# Designing a minibinder for a bacterial DUF3263 domain-containing protein

Our target is a bacterial DUF3263 domain-containing protein.

Target sequence: MPLSERDLAILAFEAEWRRHAGAKEEAIRADLGMSPARYYQLLGRLIDTAEAQAHDPMLVKRLRRLHDERARARSDSAAGGRSL

Starting binder sequence: PSERERALIEFIEALEELEELKESPEYAELRRLKREVERVAERIARRGDFSRRSLRRLKRALDRAIRYVDRALGGGPFGPFFDYMERVFERIAA

Predicted complex (target, then binder):
């Protein structure tokens, strides 16, 4: 499926955002007219598509790396606090 | 409402908006874990109980969902959403 106008707006917003998360979520509501929860759901589905990869491969690579780093940090914390 | 109360409302609303988990059989376990997170968060909201114990229970429920996404689903389409949920939790616990 080709990227929708909404998909393109999400990718453009993500590519340009450089500020901390609190201000980002306010801007998501104001500029994109959607809740942050909806935004991140759509973003997660979108960065797994071939269409988004083709559109902005550096952005998709960066977003996947950031998520992997957070997941890895979370796993290390759980291992270090091993009382499971 | 206080900042932590607003954050908890945002947290609950975000869970309610997680539509990809509807009737998909492949996400049945994630739906169960999500319902558990909802139950704990809603109890905190109803009681107004932001004690360390209550927040620890919420964090444990959230972490179970996140670990499942990371390990069993390989992140899939839910990684960014749960990264956001973790940030909202930090505002609840701040």
């Amino acid at each position: 499926m080709p990227l929708s106008e909404r998909d393109l707006a999400i990718l453009a917003f993500e590519a340009e955002w450089r500020r901390h998360a609190g201000a980002k979520e306010e801007a998501i509501r104001a500029d994109l007219g959607m809740s942050p929860a909806r935004y991140y759901q759509l973003l997660g589905r979108l960065i797994d598509t071939a269409e988004a990869q083709a559109h902005d491969p550096m952005l998709v690579k960066r977003l996947r790396r950031l998520h992997d780093e957070r997941a890895r940090a979370r796993s290390d914390s759980a291992a270090g606090g091993r009382s499971l | 409402p206080s900042e932590r109360e607003r954050a908890l409302i945002e947290f609950i609303e975000a869970l309610e908006e997680l539509e990809e988990l509807k009737e998909s059989p492949e996400y049945a376990e994630l739906r169960r874990l999500k319902r558990e997170v909802e139950r704990v968060a809603e109890r905190i909201a109803r009681r107004g109980d932001f004690s360390r114990r209550s927040l620890r229970r919420l964090k444990r429920a959230l972490d179970r969902a996140i670990r499942y996404v990371d390990r069993a689903l390989g992140g899939g389409p839910f990684g960014p959403f749960f990264d956001y949920m973790e940030r909202v939790f930090e505002r609840i616990a701040a």

Every structure and binding effect we discuss is computed, not measured in a laboratory.

## Around the target's D48 and Q41

Our model estimates that the binder change G76N leaves binding about the same. This loop glycine only grazes the target's D48, whereas asparagine rests against it and makes a hydrogen bond. Perhaps that bond merely replaces one with water. The starting design remains our baseline, the best design so far.

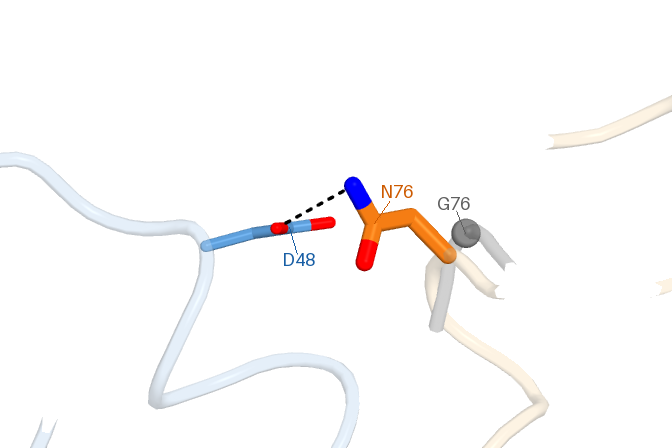
G76N beside the target's D48, with the old side chain in gray, the new one in orange and target residues in blue. These views use one predicted model apiece and draw its polar contacts as dashes; the discussion ignores those that don't recur across predictions.

Should the binder carry A14L/L18I, its predicted affinity falls. Both positions sit in helix 1. The larger L14 settles against the target's A37, but I18 gives up most of leucine's contact with the target's Q41. Either change could be responsible.

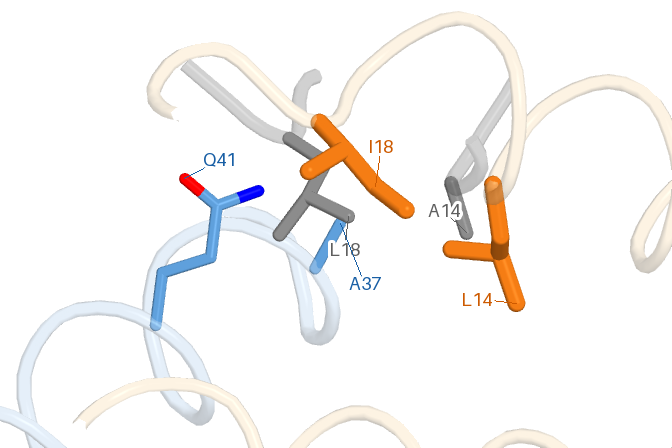
A14L/L18I with the target's A37 and Q41.

## The target's charged residues E25, R70 and R74

Introducing E10Q/D83Q decreases the computed affinity. In helix 1, Q10 gains a hydrogen bond to the target's E25, while the binder's R87 loses its salt bridge there. In helix 4, Q83 still hydrogen-bonds to the target's H67 but lacks aspartate's salt bridges to R70 and R74. Removing a charge beside those arginines is a plausible cost, even though the binder's E20 gains a bridge to the target's R38.

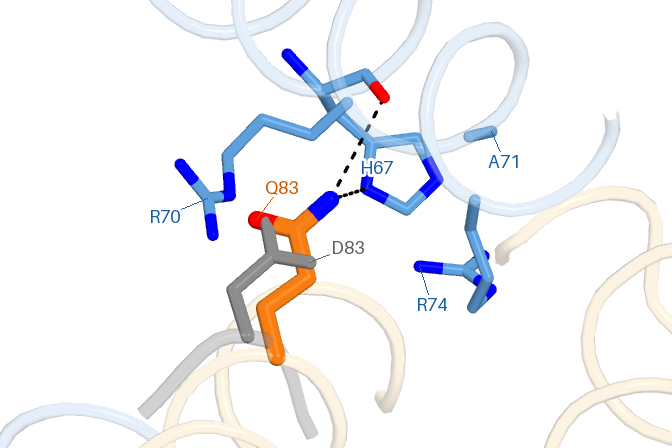
D83Q among the target's H67, R70, A71 and R74.

For D70N/F81M, the prediction is a binder likely looser than the baseline. Position 70, in helix 3, trades a salt bridge with the target's R74 for contact with A71. In helix 4, the F81 ring lies against the target's A37, Y40 and Q41, while methionine keeps only A37. The binder's E86 also loses its bridge to the target's R70, so the cost may be shared.

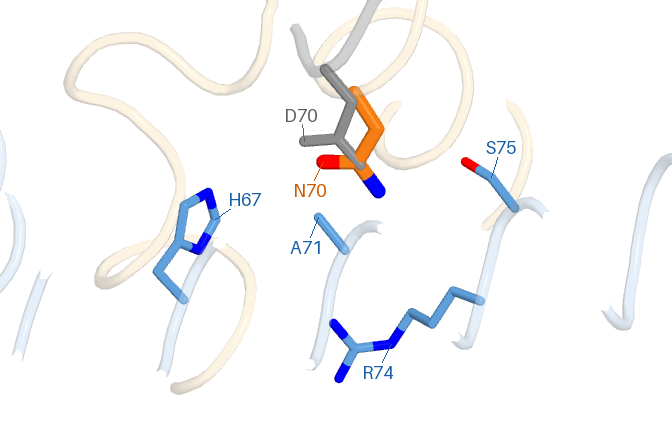
D70N near the target's H67, A71, R74 and S75.

The L18M/R87V variant is expected to keep roughly the baseline's affinity. M18 hardly reaches the target's Q41, and valine in helix 4 gives up arginine's salt bridge to the target's E25 and hydrogen bond to Y40. There may be compensation: the binder's R91 takes over the bridge, and a positive charge near the target's R70 disappears.

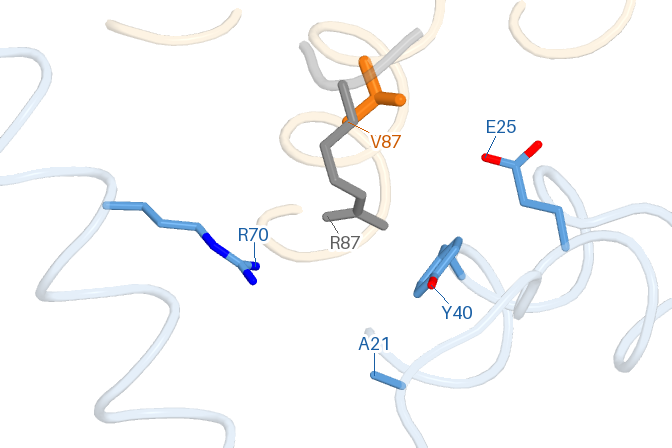
R87V with the target's A21, E25, Y40 and R70.

## Binder helices 3 and 4 and their connecting loop

Swapping in D63F/P77G gives a stronger binder in the model. In helix 3, D63 has no lasting target contact, but phenylalanine lies against the target's R74, and aromatic rings suit arginine's flat charged group. In the loop, proline's contact with the target's R45 gives way to glancing contacts with Q41, G44, R45 and D48. We cannot divide the credit, and both changes enter the baseline.

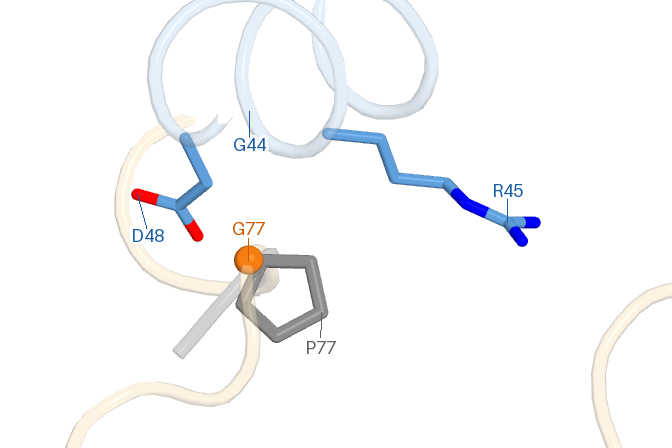
P77G beside the target's G44, R45 and D48.

Our model estimates that E10M/D70Y diminishes binding. Methionine cannot keep E10's salt bridge to the target's R29. Tyrosine reaches the target's A71, but the binder's F63 and I66 both come away from the target's R74, which suggests that the bulky ring disturbs its neighbours.

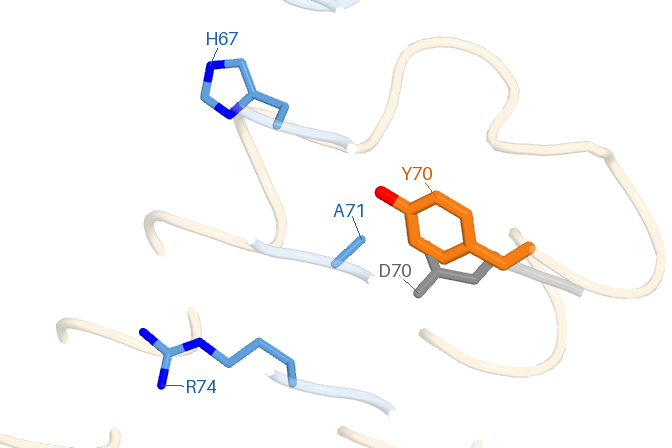
D70Y with the target's H67, A71 and R74.

Should the binder carry D83K/F89W, its predicted affinity falls sharply. In the baseline's helix 4, D83 engages the target's H67, R70 and R74, and F89 touches the target's L84. The variant cannot be placed reliably, so its contacts are unknown. Repulsion between lysine and those arginines is a reasonable guess, though tryptophan's bulk may contribute.

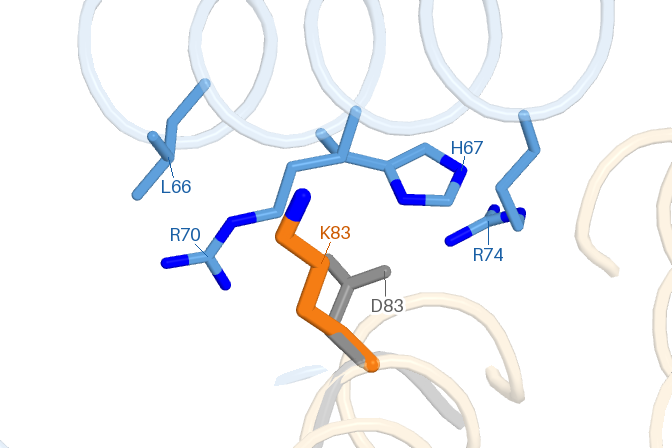
D83K laid onto the earlier design's pose, with the target's L66, H67, R70 and R74.

## The target's surface from Y40 to D48

Introducing G76N into the current baseline leaves the computed affinity essentially unchanged. Here asparagine, like glycine, just brushes the target's D48. With or without a hydrogen bond, this change seems to matter little, and we keep glycine.

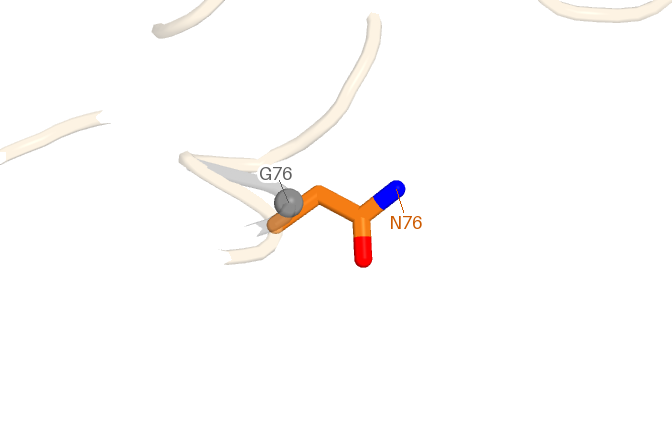
G76N, with no target residue near enough to draw.

For L18Q, the prediction is a binder likely on par with the baseline. Glutamine preserves leucine's contact with the target's Q41 and adds a hydrogen bond. Meanwhile, the binder's E17 slips off the target's A37 and the binder's E10 nears the like-charged target residue E25, possibly offsetting any gain. Leucine stays.

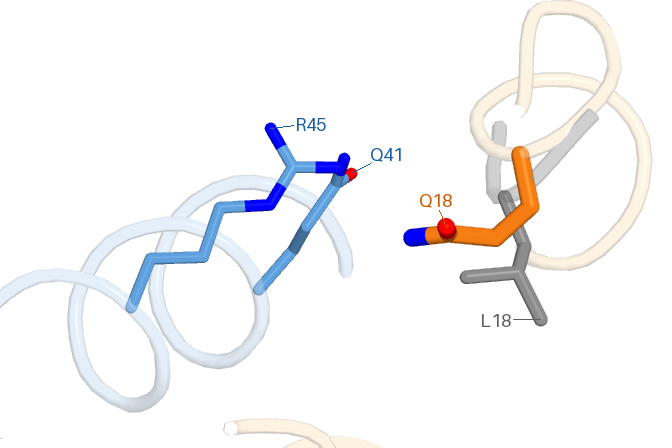
L18Q next to the target's Q41 and R45.

The P80L variant is expected to gain affinity. Proline, early in helix 4, contacts the target's Y40 and G44, while leucine covers L43, G44 and I47. Burying this nonpolar patch probably explains the gain, which comes even though the binder's R87 loses its bridge to the target's E25. We carry L80 forward.

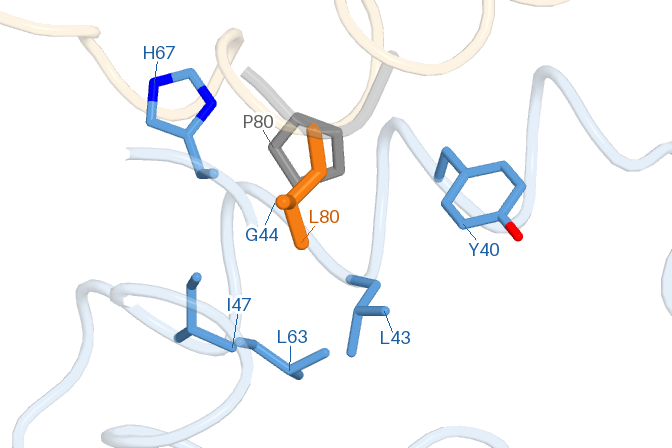
P80L with target residues including Y40, L43, G44 and I47.

Swapping in G77Q/A93V leaves an about equally good binder in the model. Q77 keeps the loop's backbone hydrogen bond to the target's D48 and adds contact with R45. However, V93 in helix 4 loses alanine's faint touch on the target's L84, and the binder's L80 leaves the target's G44. We keep neither change.

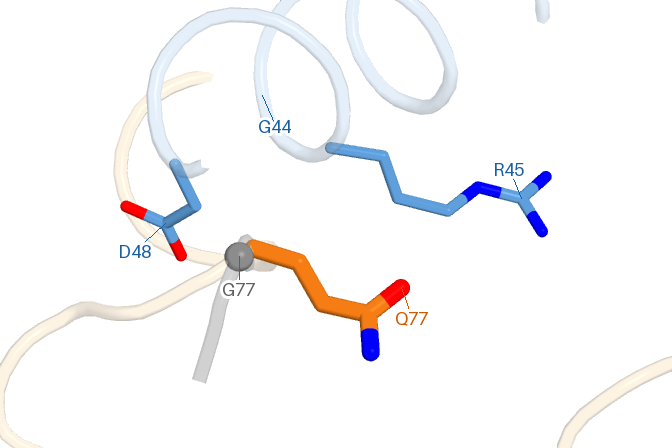
G77Q beside the target's G44, R45 and D48.

Our model estimates that L80A greatly diminishes binding. Alanine loses leucine's hold on the target's L43 and I47 and only skims Y40 and G44. Alanine and leucine both suit a helix, so leucine's advantage over proline probably comes from nonpolar reach rather than from a more regular backbone.

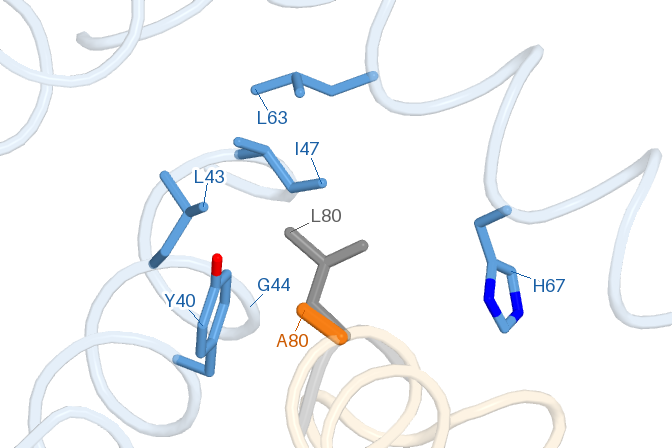
L80A with target residues including Y40, L43, G44 and I47.

Should the binder carry G79L/F81R, its predicted affinity drops steeply. In helix 4, L79 makes fuller contact with the target's H67 than glycine does. R81 hydrogen-bonds to the target's Q41 but loses phenylalanine's contact with A37. Together with the methionine variant, this suggests that the site prefers an aromatic ring, although neither variant isolates position 81.

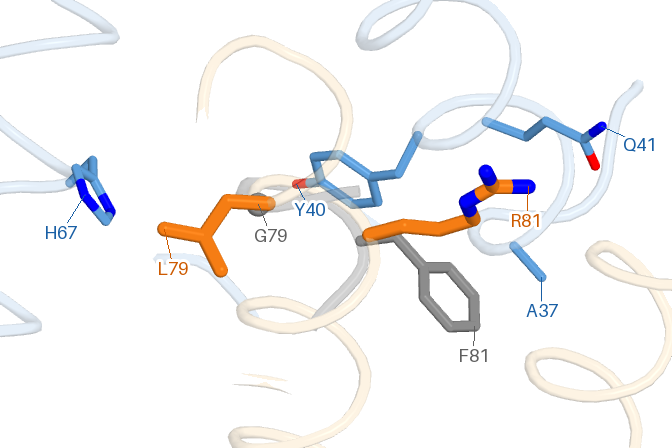
G79L/F81R with the target's A37, Y40, Q41 and H67.

## The target's tail and its A37–R38 patch

Introducing R52L/D70A, both in helix 3, increases the computed affinity. R52 hydrogen-bonds to the backbone of the target's terminal L84, whereas L52 nestles against that residue, a natural pairing of nonpolar side chains. A70 gives up aspartate's salt bridge to the target's R74, so that bridge appears dispensable. The binder's E17 also gains packing against the target's R38. Either change may drive the result, and both join the baseline.

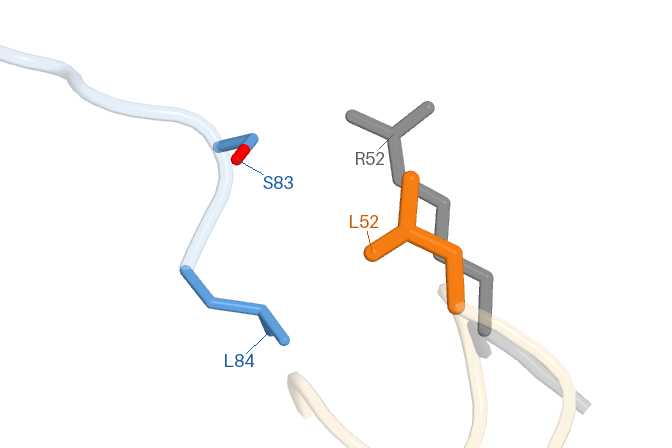
R52L beside the target's S83 and L84.

For E17D, the prediction is a binder likely far looser than the baseline. In helix 1, glutamate lies along the target's A37 and R38 and forms a salt bridge with R38. Aspartate instead hydrogen-bonds to the target's S35, and new contacts elsewhere, with the target's Q41 and D48, do not make up the difference. Aspartate has the same charge but is one carbon shorter, so reach seems to matter.

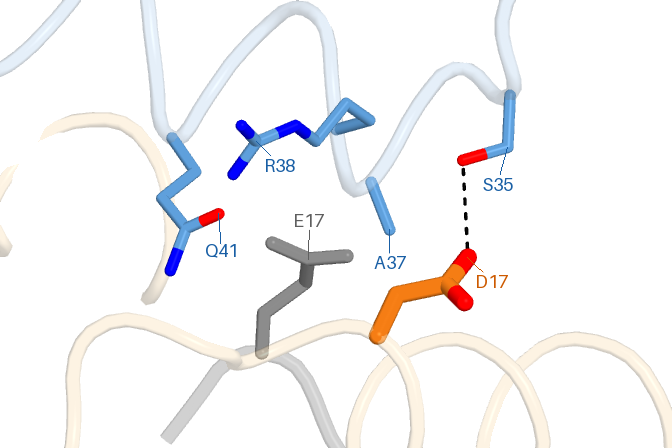
E17D with the target's S35, A37, R38 and Q41.

## The whole interface

Our best design carries R52L/D63F/D70A/P77G/P80L. It is predicted to bind far better than the starting design, and its interface is modelled with confidence.

Final binder sequence: PSERERALIEFIEALEELEELKESPEYAELRRLKREVERVAERIARRGDFSLRSLRRLKRALFRAIRYVARALGGGGFGLFFDYMERVFERIAA

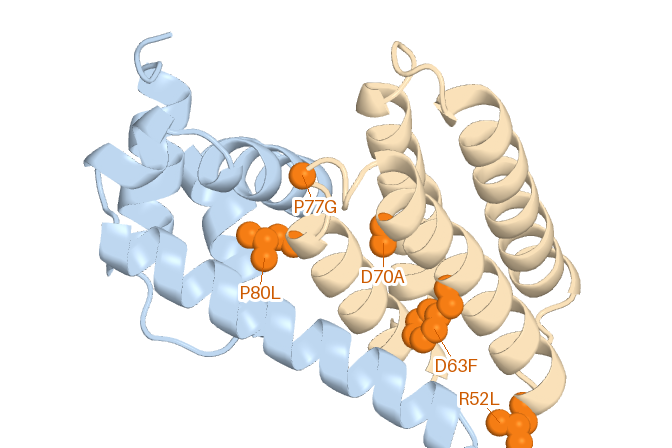
The final complex, with the target in pale blue, the binder in pale orange and side chains that differ from the start as orange spheres.

So what does this target want? The predictions favor substantial nonpolar side chains on binder helix 4. Leucine at position 80, against the target's L43, G44 and I47, has the clearest support. Beside it, the binder's F81 covers the target's A37 and Q41, and the binder's Y84, never varied here, covers the target's P36, A37 and Y40.

Around that core, the predictions favor acidic residues that can reach the target's arginines. The binder's E17 and E20 pair with the target's R38, the binder's D83 and E86 with the target's R74, and the binder's E90 with the target's R70. Binder helix 3 adds F63 against the target's R74 and L52 against the target's L84, though each arrives with a second change.

The changes to avoid, by these predictions, are shortening the binder's E17 or L80 and, less certainly, neutralizing or reversing the charge of D83 or replacing the F81 ring. Extra hydrogen bonds from binder positions 18 and 76 bring no clear predicted gain, so covering the nonpolar patch and reaching the arginines come first.